# Fitting a minibinder to the bacterial UPF0310 protein HOP07_05750

How can a small helical protein grip a site made mostly of loops, where oily side chains sit among histidines, lysines and exposed backbone? Covering the oily groups releases ordered water, but covering a polar group is costly unless it finds a new partner.

Target: MRYWLGVVSKEHVLIGKMEGFAQVCHGKRAPLAQMKKDDWLIYYSPGNKMGKSDLQAFTAIGRVPDDHVFQFKMFENFIPYRRKINYKLAKEVSLLSIKSKLEFTQEKNWGYQLRRGLVELSKEDYKTIANAMEVKLEDE

Starting binder: SRLRSELIFLWEDTAFDIFDQVDYKNSGITQDEMLEIIMEKFKKVGVPQEALREFARERLSELFAQ

Co-folded model of the target and the binder:
């Protein structure tokens, strides 16, 4: 069981939550293909919209329910890859409120590493974020 | 609407790299000049051009307003 941190704007998160999917790293397949059934995904949103830094919060959390990576045709030449995500009820949490408790934020270049769009979390960092988000496990 | 959601994803996946390449904060480029660069870059994507123009104009206005 692995734990993932995806980096997208909040408006992107809200659309994905409504329809039950994840799309990361500019719609590429390879990042999504690393995930397996029963892995967990947390979204971090630097901003409310792309190009903004006005939020800096963990905005969603969900479980990967299967091993299916699929394409979704949005436009003739824009056909990104997606995965189903079973999103859980959780609170949005500011990074600053828990930053000192996280391992990955202690790295000097941690902000640059998030530009990769999808990174693996340690189990301890997952627990810290999930507890702060007050995620409801096991209810659905 | 579905089209607006699709434009949001297109914007996040592809448009921001154009802003970095042009260095719009330091280049003196206008919103209208940036808009035409975006319209040309997305010409072959298959997105409805009038909808893209309206959406991009809105987003550029927010970005340039600081």
């Amino acid at each position: 069981m692995r734990y993932w941190l995806g980096v997208v704007s909040k408006e992107h998160v809200l659309i994905g939550k409504m329809e039950g999917f994840a799309q990361v790293c500019h719609g590429k397949r390879a990042p999504l293909a690393q995930m397996k059934k029963d892995d967990w995904l947390i979204y971090y949103s630097p901003g409310n919209k792309m190009g903004k830094s006005d939020l800096q919060a963990f905005t969603a959390i969900g479980r990967v329910p299967d091993d299916h990576v699929f394409q979704f045709k949005m436009f003739e030449n824009f056909i990104p890859y997606r995965r189903k995500i079973n999103y859980k009820l959780a609170k949005e949490v500011s990074l600053l409120s828990i930053k000192s408790k996280l391992e990955f934020t202690q790295e000097k270049n941690w902000g640059y590493q998030l530009r990769r769009g999808l990174v693996e979390l340690s189990k301890e960092d997952y627990k810290t974020i999930a507890n702060a988000m007050e995620v409801k496990l096991e209810d659905e | 609407s579905r089209l607006r959601s699709e434009l949001i994803f297109l914007w996040e996946d592809t448009a921001f790299d154009i802003f970095d390449q042009v260095d719009y904060k330091n280049s003196g480029i206008t919103q209208d000049e940036m808009l035409e660069i975006i319209m040309e870059k997305f010409k072959k994507v298959g997105v409805p051009q009038e909808a893209l123009r309206e959406f991009a104009r809105e987003r550029l206005s927010e970005l340039f307003a600081q």

Every structure and outcome here comes from prediction, with nothing measured. Each step makes swaps in the parent, the best design so far, and is judged against it.

## The first helix and its flanks

Problem: Does P48→Y/E62→Q tend to improve or spoil predicted binding?

Solution: It tends to spoil it. The binder's loop residue P48 rests on target F75, whereas tyrosine finds no steady partner. In the binder's third helix, Q62 trades a salt bridge with target K49 for hydrogen bonds to K49 and K52. Binder L3 also leaves target F75, so lost nonpolar cover may contribute.

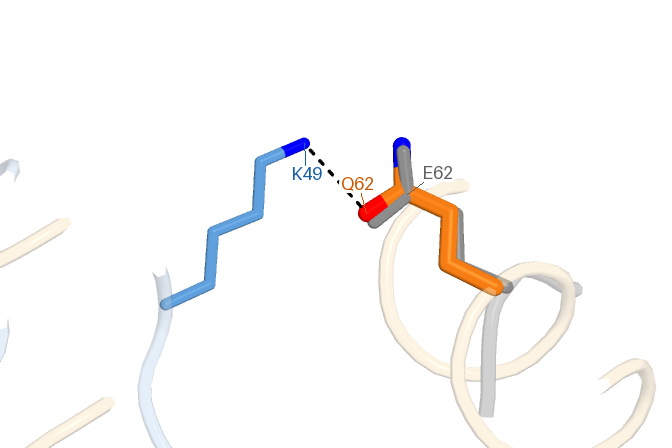
E62→Q beside target K49, with the old side chain gray, the new one orange and target residues blue. Here and below, any dashes link polar atoms that lie close in one sampled model; the text goes by what most predictions agree on, which may be fewer bonds.

Problem: What is the verdict on E6→A/D13→F: tighter, looser or the same?

Solution: Tighter, by prediction, and this becomes the parent. Both swaps lie in the first helix. Alanine keeps the contacts with target M74 and F75. Binder D13 hydrogen-bonds to target Q23 and G27; phenylalanine gives up those bonds but spreads across target H12, Q23, H26, G27, F78 and P80, retaining a backbone bond to H26. A ring plausibly suits this partly aromatic pocket better than a charge, though either swap could be helping.

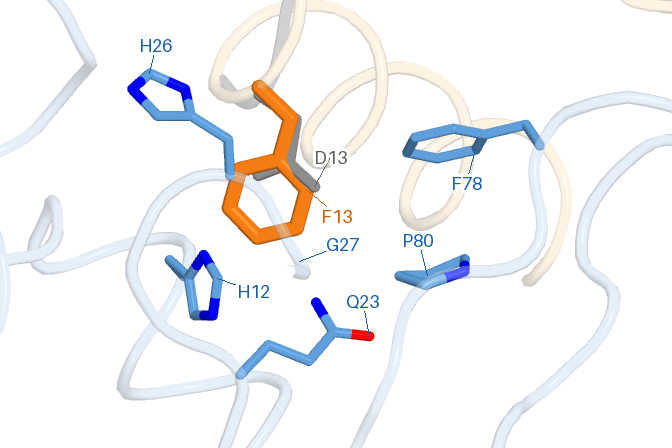
D13→F among target H12, Q23, H26, G27, F78 and P80.

Problem: How does F13→V/V45→S look for binding?

Solution: Poor; modelled binding deteriorates. Valine reaches only target H26 and F78. In the binder's loop, S45 keeps a backbone bond to target N77 but loses the one to E76, along with valine's contact with F75. Both swaps remove nonpolar surface, a likely cost.

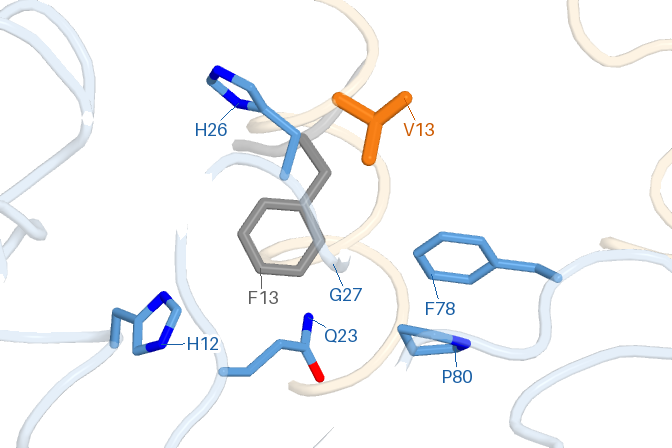
F13→V with target H12, Q23, H26, G27, F78 and P80.

Problem: Is L7→Y/Q66→M predicted to bind less well than the parent?

Solution: Yes, less well. Tyrosine in the first helix settles against target F75, and the terminal methionine against target G51 and K52, all only grazed before. However, binder E12 loses its bond to the backbone of target S9, and binder F13 its bond to target H26. Peripheral gains may be unsettling the center.

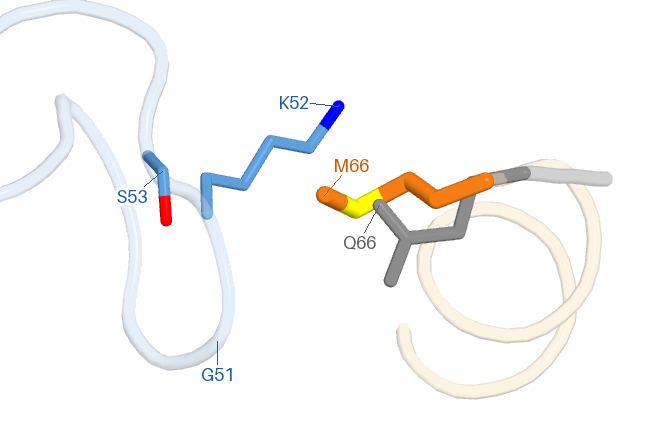
Q66→M near target G51, K52 and S53.

Problem: Is I8→L/F13→S expected to bind more tightly than the parent?

Solution: No; predicted binding is far weaker. Leucine in the first helix keeps isoleucine's contacts with target E11 and I15 and adds H12. Serine touches only target H26 and F78, so the vacated pocket is the likelier cause.

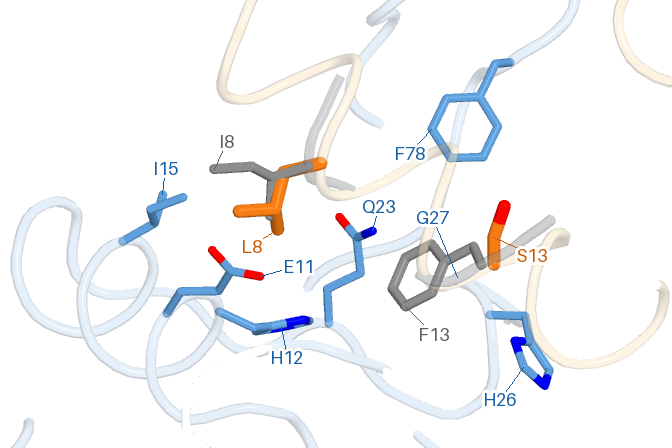
I8→L/F13→S with target E11, H12, I15, Q23, H26, G27 and F78.

## The binder's loop and third helix

Problem: Does V45→R/E62→D tend to help or harm computed binding?

Solution: It seems to do neither, and the parent stays. Arginine loses valine's contacts with target F75 and E76 but adds a hydrogen bond to the backbone of N77, perhaps an even trade. Aspartate, though shorter than glutamate, preserves the salt bridge to target K49.

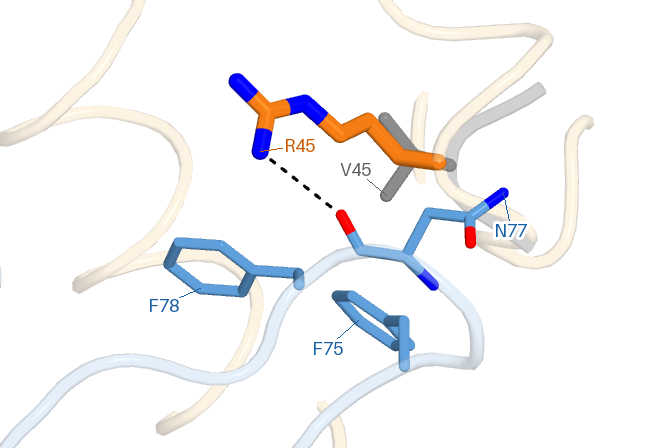
V45→R beside target F75, N77 and F78.

Problem: Is T14→K/E62→F tighter, looser or unchanged?

Solution: Tighter in the model, making it the new parent. In the first helix, T14 has no steady partner, while lysine lies against target F78. F62 abandons the salt bridge, rests on target K49 and K52, and bonds to K52 through its backbone. Binder L63 and A65 also engage target G51 and K52, respectively. Lysine has a long hydrocarbon stem beneath its charge, which may explain both pairings with rings, but the credit cannot be divided.

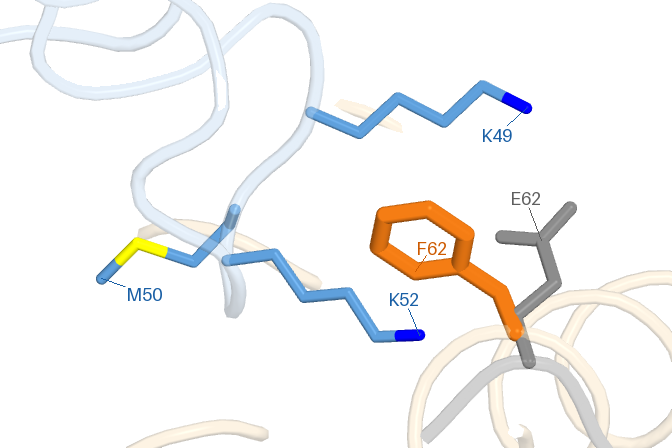
E62→F beside target K49, M50 and K52.

## Around the target's histidines

Problem: What is the outlook for E12→I/F62→L?

Solution: Very poor; predicted binding falls sharply. The variant has no reliable placement, so its contacts cannot be read. In the parent's first helix, E12 hydrogen-bonds to target S9 and H12, which isoleucine's side chain cannot do. Leucine also removes the ring lying on target K49 and K52. Either loss could matter.

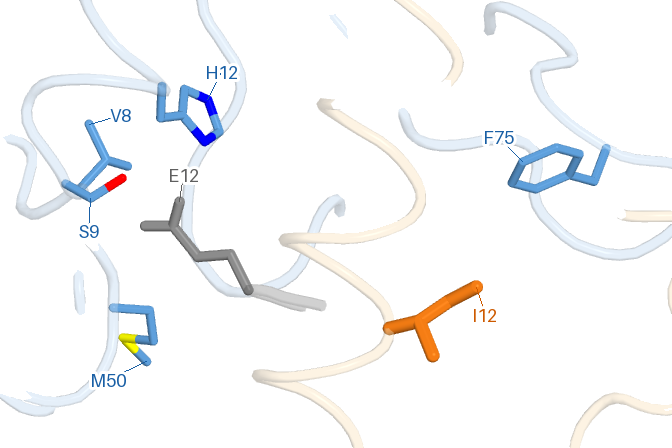
E12→I overlaid on the parent's pose, with target V8, S9, H12, M50 and F75.

Problem: Does F9→S/E12→Q bind less well than the parent?

Solution: Yes, far less well, the model predicts. In the first helix, F9 spans target H12, I15, F21, Q23, M74 and F78. Serine hydrogen-bonds to target H12 but loses I15, F21 and Q23. Glutamine keeps the bonds to target S9 while dropping the one to H12. Small polar serine probably cannot replace so much packing, and the lost charge may add to the cost.

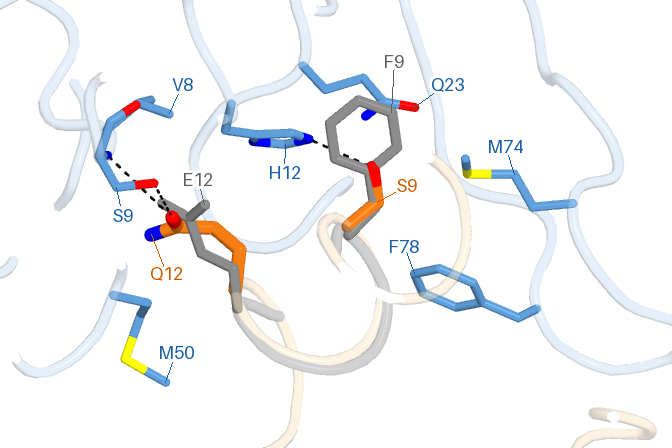
F9→S/E12→Q with target V8, S9, H12, Q23, M50, M74 and F78.

Problem: Does I8→T/F13→M grip the target more tightly than the parent?

Solution: No; computed binding is much weaker. Threonine still touches target E11 and I15, and methionine covers most of the pocket, losing target H12 and gaining P80. Such modest contact changes do not explain so large a drop. Threonine's polarity or methionine's flexibility might.

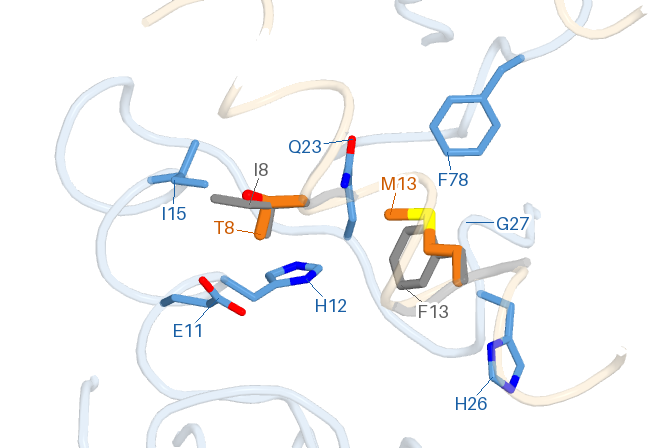
I8→T/F13→M with target E11, H12, I15, Q23, H26, G27 and F78.

Problem: Does A6→T/F13→S tend to strengthen or weaken predicted binding?

Solution: It weakens it greatly. Threonine keeps alanine's contacts with target M74 and F75, while serine retreats to H26 and F78. Binder E12 loses its bond to the backbone of target S9 and sits near target E11, a like charge. Serine has now fared badly alongside different swaps, strengthening the suspicion against it.

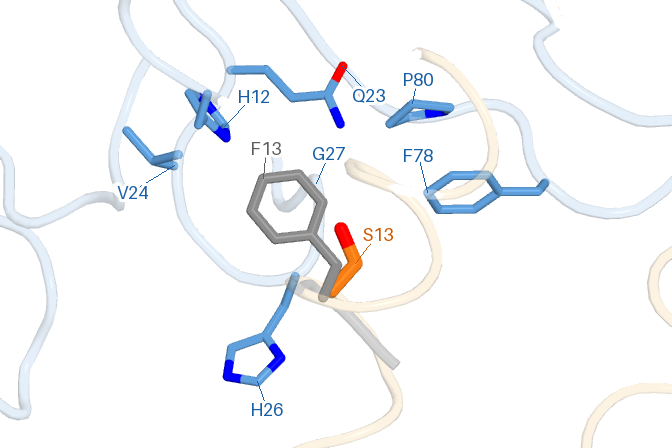
F13→S with target H12, Q23, V24, H26, G27, F78 and P80.

Problem: What is the call on F13→Q/V47→I: tighter, looser or the same?

Solution: Much looser, by prediction. Isoleucine in the binder's loop touches target F75 as valine does. Glutamine reaches only target H26 and F78 and loses the backbone bond to H26, while binder L10 and V45 slip off target F75. Length without a broad nonpolar face seems insufficient for the pocket.

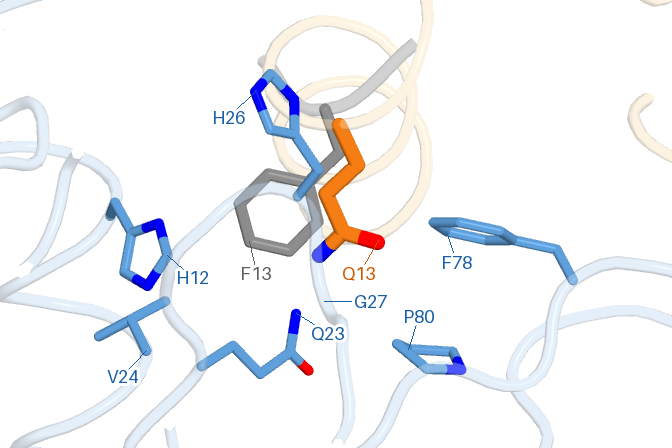
F13→Q with target H12, Q23, V24, H26, G27, F78 and P80.

## Along the first helix

Problem: How does binding look with S5→N/L7→K?

Solution: Very poor; modelled binding drops steeply. Asparagine touches target I15 as serine does, and lysine, like leucine, only brushes target F75, so local contacts offer no explanation. Farther away, backbone bonds to target E76 and K52 disappear, possibly because the binder shifts.

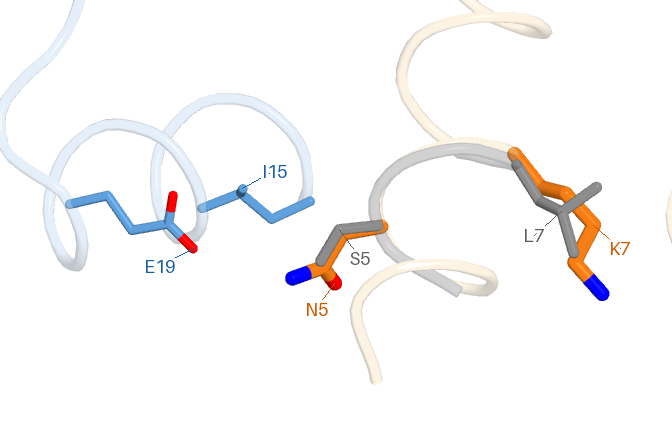
S5→N/L7→K near target I15 and E19.

Problem: Is F9→Y/F13→W expected to bind less well than the parent?

Solution: Yes, less well. Tyrosine's hydroxyl bonds to the backbone of target H12 and G16, but its ring loses target F78. Tryptophan touches only target H26, suggesting that the larger ring cannot enter where phenylalanine fits.

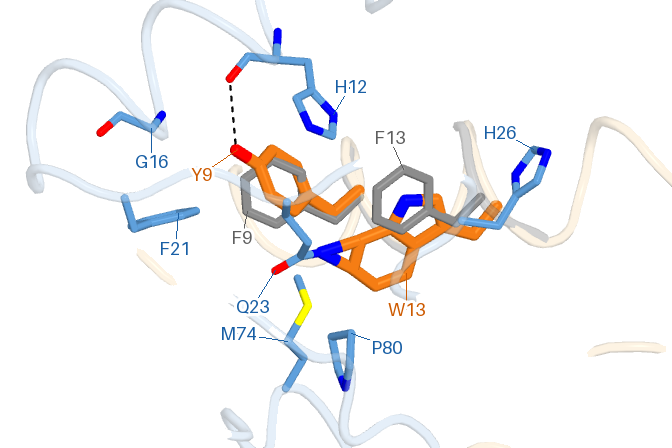
F9→Y/F13→W with target H12, G16, F21, Q23, H26, M74 and P80.

Problem: Does F13→E/R59→F bind more tightly than the parent?

Solution: No; predicted binding is far weaker, and no dependable pose emerges. Glutamate puts a charge in place of the pocket's ring. In the third helix, phenylalanine cannot reproduce the salt bridge from R59 to target E11. Both are plausible costs.

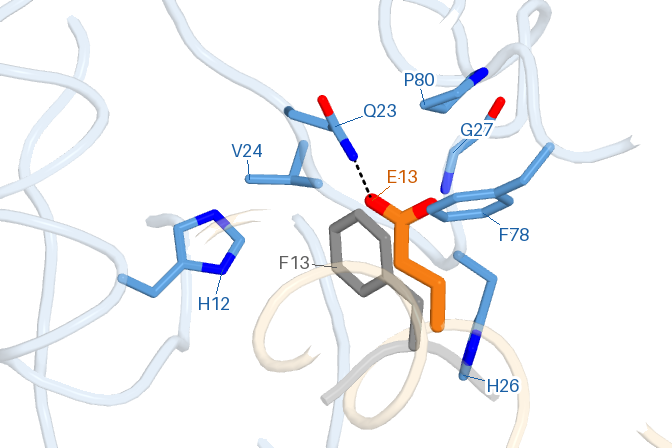
F13→E with target H12, Q23, V24, H26, G27, F78 and P80.

Problem: Does K14→R/F16→P tend to improve or spoil modelled binding?

Solution: It tends to improve it, and this becomes the parent. Arginine only skims target N77 and F78, whereas lysine rests on F78. Proline keeps phenylalanine's contact with target M50. The gains lie elsewhere: binder W11 and F19 meet target M50, and binder L7 meets target F75. Proline often bends a helix and may reseat this one, but neither swap is tested alone.

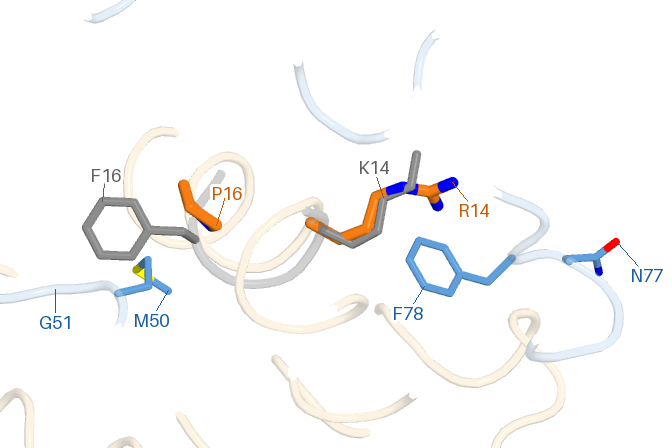
K14→R/F16→P near target M50, G51, N77 and F78.

Problem: Does A6→W/F13→T come out tighter, looser or the same?

Solution: Far looser, as computed. Tryptophan adds target F72 to alanine's contacts. Threonine hydrogen-bonds to target Q23 but leaves H12 and G27, and binder F9 loses target Q23 and F78. Extra bulk at the edge apparently does not make up for a poorly filled pocket.

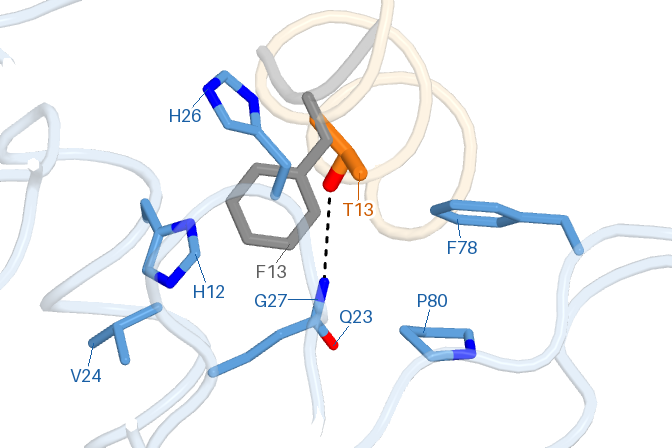
F13→T with target H12, Q23, V24, H26, G27, F78 and P80.

## The whole interface

The best design comes from the K14→R/F16→P step and carries E6→A/D13→F/T14→R/F16→P/E62→F relative to the start. It is predicted to bind far better than the starting binder, with a confidently modelled interface.

Final binder: SRLRSALIFLWEFRAPDIFDQVDYKNSGITQDEMLEIIMEKFKKVGVPQEALREFARERLSFLFAQ

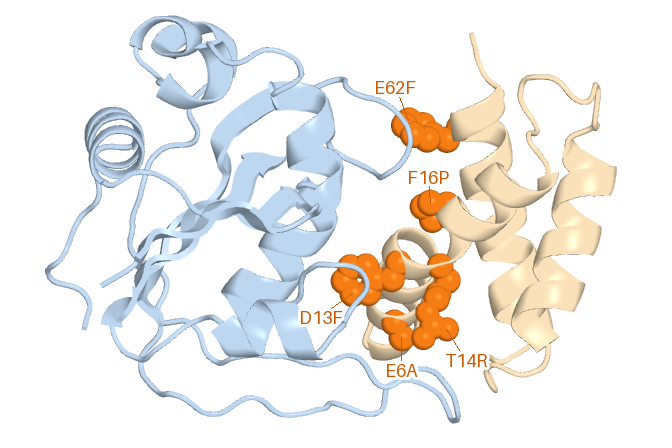
The final complex, with the target pale blue, the binder pale orange and side chains that differ from the start as orange spheres.

What does this target want? The predictions favor a first helix with phenylalanine at binder positions 9 and 13, one ring against target I15, F21 and M74, the other among target Q23, H26, G27 and F78. Between them, they favor glutamate at position 12, hydrogen-bonded to target S9 and H12.

Around this center, the favored design covers target F75 with nonpolar side chains, including binder A6, L10, V45 and P48, and target M50 with binder W11, P16 and F19. Binder I8 rests on target I15, and the binder's loop pairs with target E76 and N77 through its backbone. The third helix offers R59 to target E11 and a ring at position 62 to target K49 and K52.

Because swaps come in pairs, individual preferences remain inferences. Still, the predictions argue against small, polar, flexible or oversized replacements for binder F13, against shrinking binder F9 or removing the acid at binder position 12, and against adding peripheral contacts at the expense of the central hydrogen bonds.